Biochemist: The target is human HMCES, the abasic site processing protein: CGRTSCHLPRDVLTRACAYQDRRGQQRLPEWRDPDKYCPSYNKSPQSNSPVLLSRLHFEKDADSSERIIAPMRWGLVPSWFKESDPSKLQFNTTNCRSDTVMEKRSFKVPLGKGRRCVVLADGFYEWQRCQGTNQRQPYFIYFPQIKTEKSGSIGAADSPENWEKVWDNWRLLTMAGIFDCWEPPEGGDVLYSYTIITVDSCKGLSDIHHRMPAILDGEEAVSKWLDFGEVSTQEALKLIHPTENITFHAVSSVVNNSRNNTPECLAPV

The starting nanobody is: EVQLVESGGRLVRTGGSLRLSCAASGFTFNSYAMGWFRQAPGKEREVVAAISWSGGRTWHADFVKGRFTISRDNAKNTVYLQMNSLKPEDTAVYYCAAKSYQFTDSPKEYDYWGQGTQVTVSS

Co-folded model of the target and the binder:
Amino acid sequence: CGRTSCHLPRDVLTRACAYQDRRGQQRLPEWRDPDKYCPSYNKSPQSNSPVLLSRLHFEKDADSSERIIAPMRWGLVPSWFKESDPSKLQFNTTNCRSDTVMEKRSFKVPLGKGRRCVVLADGFYEWQRCQGTNQRQPYFIYFPQIKTEKSGSIGAADSPENWEKVWDNWRLLTMAGIFDCWEPPEGGDVLYSYTIITVDSCKGLSDIHHRMPAILDGEEAVSKWLDFGEVSTQEALKLIHPTENITFHAVSSVVNNSRNNTPECLAPV
Amino acid sequence: EVQLVESGGRLVRTGGSLRLSCAASGFTFNSYAMGWFRQAPGKEREVVAAISWSGGRTWHADFVKGRFTISRDNAKNTVYLQMNSLKPEDTAVYYCAAKSYQFTDSPKEYDYWGQGTQVTVSS
Repeated sequence: CGRTSCHLPRDVLTRACAYQDRRGQQRLPEWRDPDKYCPSYNKSPQSNSPVLLSRLHFEKDADSSERIIAPMRWGLVPSWFKESDPSKLQFNTTNCRSDTVMEKRSFKVPLGKGRRCVVLADGFYEWQRCQGTNQRQPYFIYFPQIKTEKSGSIGAADSPENWEKVWDNWRLLTMAGIFDCWEPPEGGDVLYSYTIITVDSCKGLSDIHHRMPAILDGEEAVSKWLDFGEVSTQEALKLIHPTENITFHAVSSVVNNSRNNTPECLAPV
Repeated sequence: EVQLVESGGRLVRTGGSLRLSCAASGFTFNSYAMGWFRQAPGKEREVVAAISWSGGRTWHADFVKGRFTISRDNAKNTVYLQMNSLKPEDTAVYYCAAKSYQFTDSPKEYDYWGQGTQVTVSS
């Protein structure tokens, strides 16, 4: 998983993240650093994307079931990193394999501190390798959406009316992530950064790619992954598994260039 | 204070038509999905129709089979249910409900509810 779409305006995204705390009270997540949110149909590693995390990471004695939403850098920068420029990290932290997470210091240490987050997206892209050619077919992969009437044309370059018919009831993809906090050696703000946990692909995706993000399907899974105050690392890791509750469609090569930020990136072909 | 106030429920003959209205106040109406639910005596509350916050997407239960149409007017903070070809089994109290962002078929997930309006369909 190395490319996502996360394009909803901030106010729509916030409403899509409505949740209930442990007492059953309806809430919206509180933003940190909202100005760093850069919506795009085509997000790549090193860009900022919104994640959910427990309020307890920021406030002493906070209710650990309450959620913060914050943009974080995709590509975990370990707290022990010594260089001044995160782009000089000599290993890839875009993803973290679930089967080795407890063996890799870059992921084991922040996970042991309860630094779990939920990575938000409209969906993600994967490229299918076709045997006998160098060509790769991109797919847009996302949660199945509630069947509705008067459906719009996904990915059409178009009117506000069509956008509403596609996106105004969209179920956001929720992926399990780990984050860390890095203090630049020359000073400045703490850098928050994340990795997406991966698992073996479910049967439905295996013809596209052999790995998939660990998807948290439903509010119970999301709540347990986030709540490091009440849910241990060992219990949280039981939430990490493939899911068959996923759908996809082929898209054009427009998405291949990460500078393309248009609805065409996810339009079916 | 959040209020959802249904109106328009009355006695009608089988085959008749009726339009229900739900006036909303006390919250940002165009940020909420809206639903109509109904409950007959001794039965569970069930979803009849739902509409997205912008009005761009709708859903109707199979048992209303093109007879009912949900709509909304965000300028008037009002959601409607047009009920045609009414049957005696449509007799129930009809409730308006609001949910942040995405509508669902589960009453437990809705944040705000009206007091209901009675619809009675006579044979």

How does it sit?

Structural biologist: The structures and all effects on binding are computed predictions, not measurements. Numbering runs sequentially along each chain. In CDR2, the binder's S52, W53, S54 and G56 hydrogen-bond to target D168, while T58 and framework H60 bond to target E149. In CDR3, Y101, Q102 and F103 cover a patch including target R15, I146 and N169, and D111 reaches target Q26.

Biochemist: Call the best design so far the parent. With N30S, S31T and W59Y, is binding tighter, looser or the same?

Structural biologist: Probably looser, by prediction, so the parent stays. Binder position 30 still has no steady contact, 31 still rests on target R15, and 59 still grazes target K147 and E149. The contacts don't explain the drop.

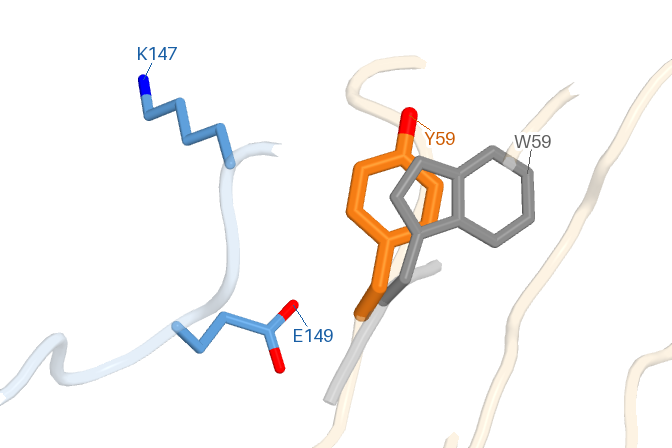
W59Y beside target K147 and E149, with the old side chain gray, the new one orange and target residues blue. These views use one predicted model apiece and draw its polar contacts as dashes; the description keeps to bonds found in a majority of the models.

Biochemist: Could S54R give a tighter hold?

Structural biologist: No, the predicted hold is looser. The small serine lies against target E164 and bonds to D168. Arginine may fit poorly in this version of CDR2, but there is no reliable pose to check.

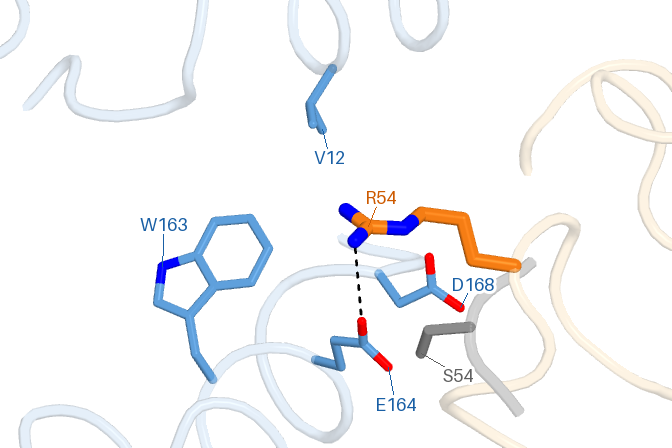
S54R with target V12, W163, E164 and D168.

Biochemist: Are R57I and E109D an upgrade over the parent?

Structural biologist: No, a large predicted downgrade, with no trustworthy pose. Isoleucine cannot make R57's hydrogen bonds to target T148, S151 and the backbone of K165 and V166. That may matter in this parent, though E109D, at a position without steady contact, could contribute.

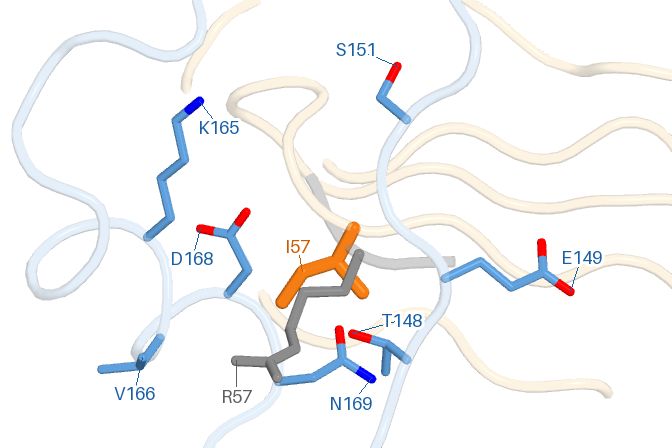
R57I with target T148, S151, K165 and V166.

Biochemist: Do W59Y, T104Y and D111N improve binding?

Structural biologist: No, predicted binding is far worse. Of the original residues, only D111 has a firm contact, with target Q26. This design cannot be placed with confidence, so the cause is unclear.

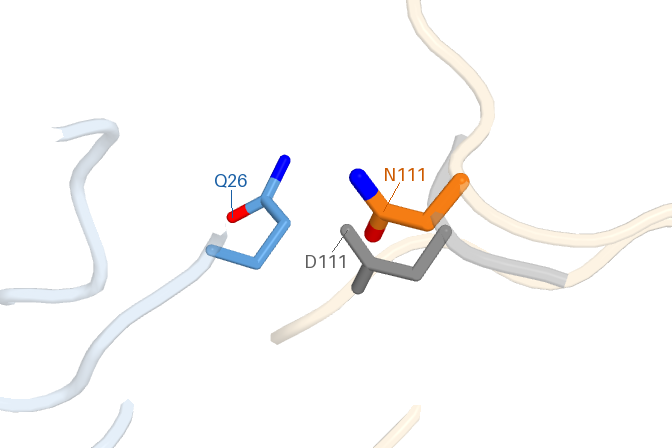
D111N beside target Q26.

Biochemist: Up, down or flat for S54H, W59Y, T104Y and D111N?

Structural biologist: Far up in predicted binding, making this the new parent. H54 keeps the bond to target D168, Y59 settles against target I146, Y104 meets target R171, and N111 keeps target Q26. Binder Y32 and S100 also gain Q26, while S52 and W53 lose their bonds to D168.

Only S54H separates this from the previous design, so histidine makes the difference in this combination, perhaps by letting the loops settle differently. Its effect alone is untested.

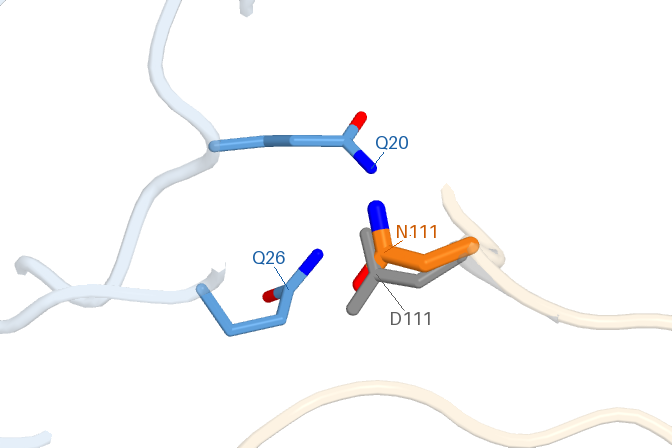
D111N near target Q20 and Q26, with the old binder laid onto the new pose.

Biochemist: What is the verdict on R57I, K99R and S100P?

Structural biologist: About the same predicted binding, so none is kept. I57 gives up hydrogen bonds to target T148 but still leans on it. P100 trades a bond to target Q26 for packing against A18 and Q26, and R99, like the lysine, only brushes A18. Binder T58 gains a bond to target E149, so gains and losses may cancel.

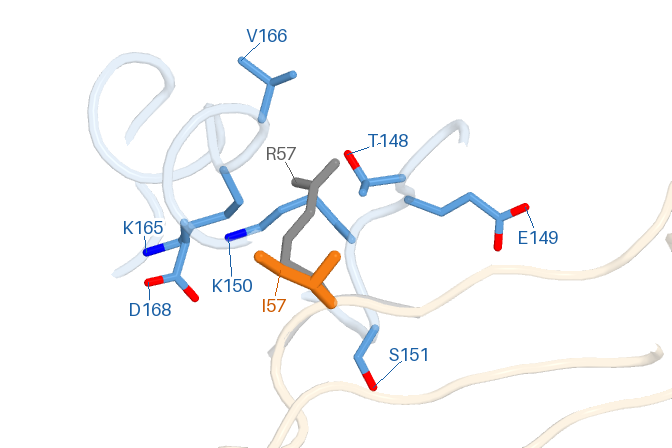
R57I with target T148, K165 and D168.

Biochemist: Could T28D, S31T, H54R and R57I tighten the hold?

Structural biologist: Yes, the modelled hold is tighter, and all four carry forward. I57 sits against target T148 and K165, and T58 gains its bond to target E149. Yet R54 loses the bond to target D168, and neither it, D28 nor T31 has a steady partner, so the contacts explain little. R54 and I57 both appeared in poorer designs earlier, suggesting that their surroundings matter.

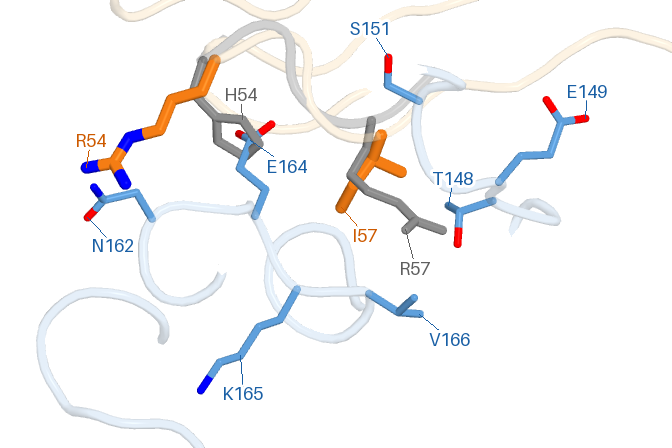
R57I and H54R with target T148, E149, E164 and K165.

Biochemist: Are N30S and K99R an upgrade?

Structural biologist: No, a predicted sideways move. Position 30 in CDR1 still has no stable partner, and R99 only just reaches target A18. Binder N111 adds contact with target Q20, apparently to little effect.

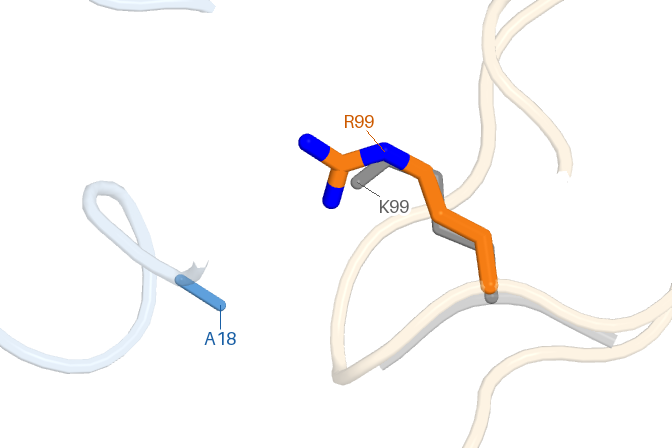
K99R beside target A18.

Biochemist: Does F103I improve binding?

Structural biologist: No, it is predicted to be roughly neutral. Isoleucine loses the ring's packing against target T148 and N169 but retains I146 and the backbone hydrogen bond to N169. A smaller hydrophobic side chain seems sufficient at this CDR3 position.

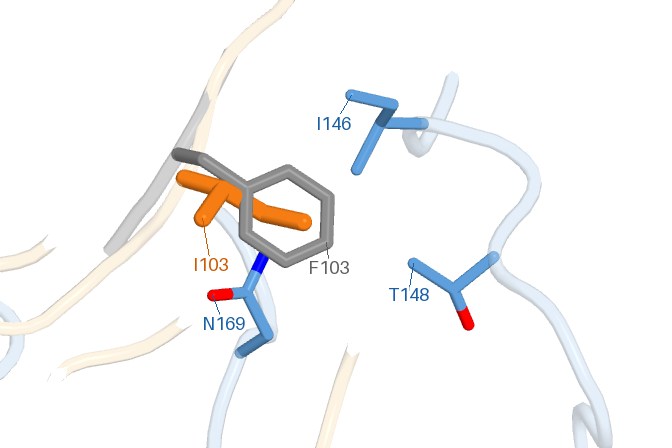
F103I with target I146, T148 and N169.

Biochemist: Up, down or flat for N30T, R54H and K99R?

Structural biologist: Flat, as computed. T30 finds no steady contact, while H54 and R99 merely skim target D168 and A18, respectively. Binder N111 loses its bond to target Q26 and picks up contact with Q20, plausibly an even trade.

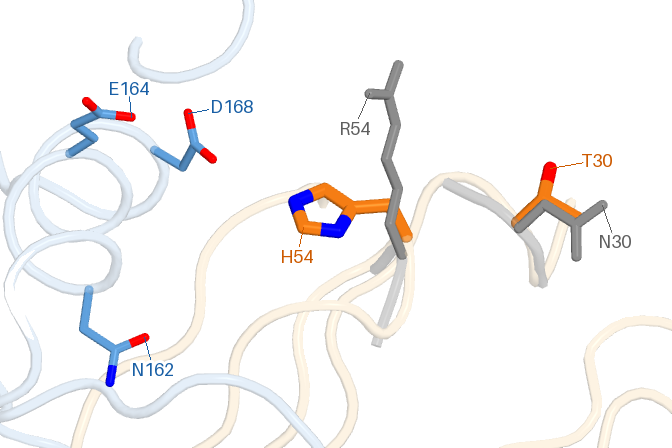
R54H and N30T with target N162, E164 and D168.

Biochemist: Tighter, looser or the same with N30S, R54H and K99H?

Structural biologist: Looser, in the prediction. H54 regains the bond to target D168, but N111 loses its bond to target Q26, and S30 and H99 make no lasting contact. Similar designs with R99 hold level, which casts suspicion on H99 without isolating it.

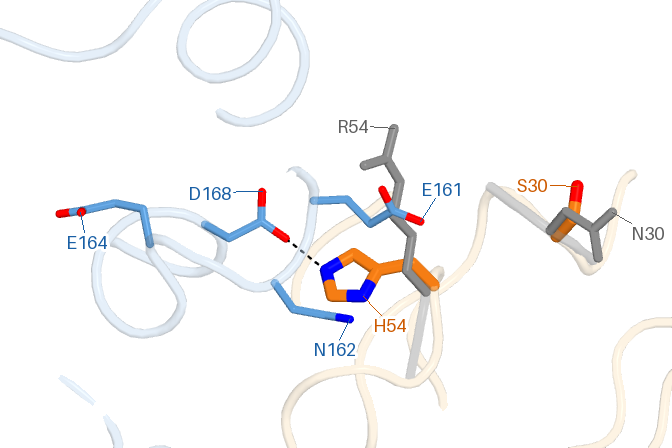
R54H and N30S with target E161, N162, E164 and D168.

Biochemist: Could N30S, R54E and K99R give a tighter hold?

Structural biologist: No, the expected hold stays similar. E54 brings a negative charge near target D168, while I57 shifts from target T148 toward E149, D168 and N169. N30S and K99R are also neutral without R54E, so this parent seems to tolerate the charge reversal.

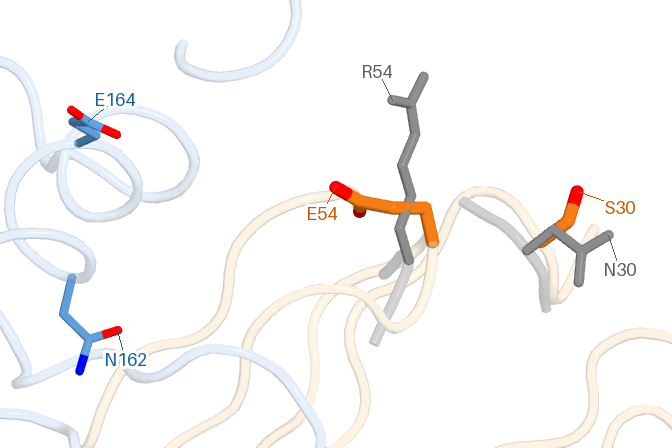
R54E and N30S with target N162 and E164.

Biochemist: Are S100P, S106R and E109D an upgrade?

Structural biologist: Yes, a predicted upgrade, and this becomes the parent. P100 exchanges serine's bond to target Q26 for packing against A18 and Q26, and may stiffen CDR3. Where S106 had no steady partner, R106 forms a salt bridge with target D217, despite the like charge of R171 nearby. D109 loses a faint touch on target G218. The salt bridge is a plausible contributor, but no replacement is isolated.

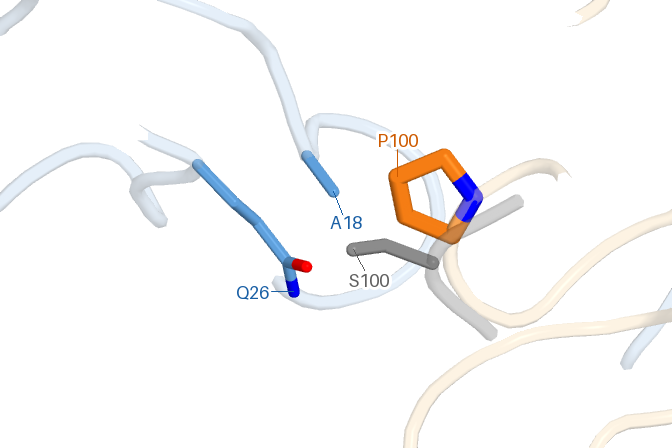
S100P with target A18 and Q26.

Biochemist: Do R54Y and I57H improve binding?

Structural biologist: No, they make predicted binding worse. In the parent, R54 and I57 both rest against target E164. Y54 only grazes target K165 and D168, and H57 retains just T148. Binder S52 and W53 also lose their bonds to E164, and G55 its bond to target S151, suggesting that the new rings together unsettle CDR2.

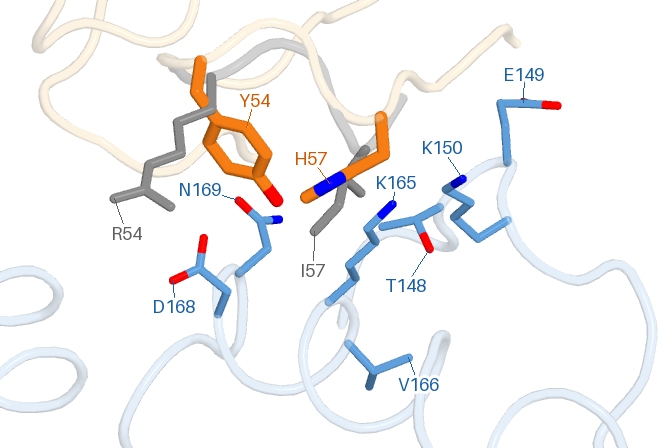
I57H and R54Y with target T148, K165 and D168.

Biochemist: Which design is best overall?

Structural biologist: The one carrying T28D, S31T, S54R, R57I, W59Y, S100P, T104Y, S106R, E109D and D111N. It is predicted to bind far better than the start, with a confidently modelled interface: EVQLVESGGRLVRTGGSLRLSCAASGFDFNTYAMGWFRQAPGKEREVVAAISWRGGITYHADFVKGRFTISRDNAKNTVYLQMNSLKPEDTAVYYCAAKPYQFYDRPKDYNYWGQGTQVTVSS

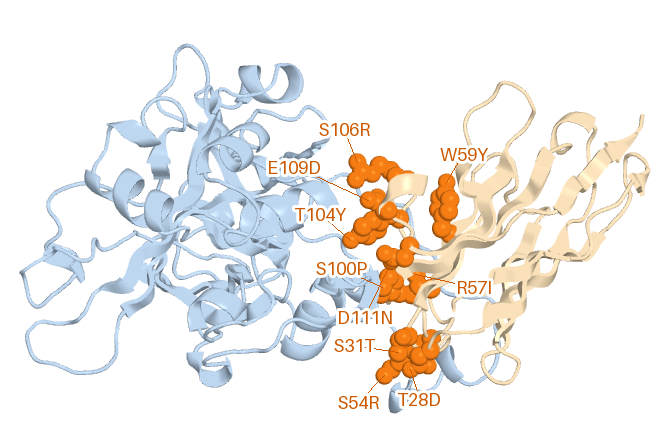
The final complex, with the target pale blue, the binder pale orange and side chains that differ from the start as orange spheres.

Biochemist: What does this target want from a binder?

Structural biologist: The predictions favor hydrogen bonds from CDR2 to the target's acidic residues: binder S52 and W53 to E164, and T58 to E149, supported by framework H60 and K65. The backbones of binder G55 and G56 hold target S151.

In CDR3, they favor proline at 100 against target A18 and Q26, tyrosine at 101 against R15, glutamine at 102 bonding to the target backbone, and a hydrophobic residue at 103 against I146. The best design adds an aromatic ring at 104 against target R171, a positive charge at 106 for D217, and polar groups at 111 and 112 for Q20.

They disfavor pairing binder Y54 with H57, and possibly histidine at 99, while replacements at 30 show no benefit. Binder positions 54 and 57 are best judged in context, since arginine and isoleucine there appear in both poorer and better designs.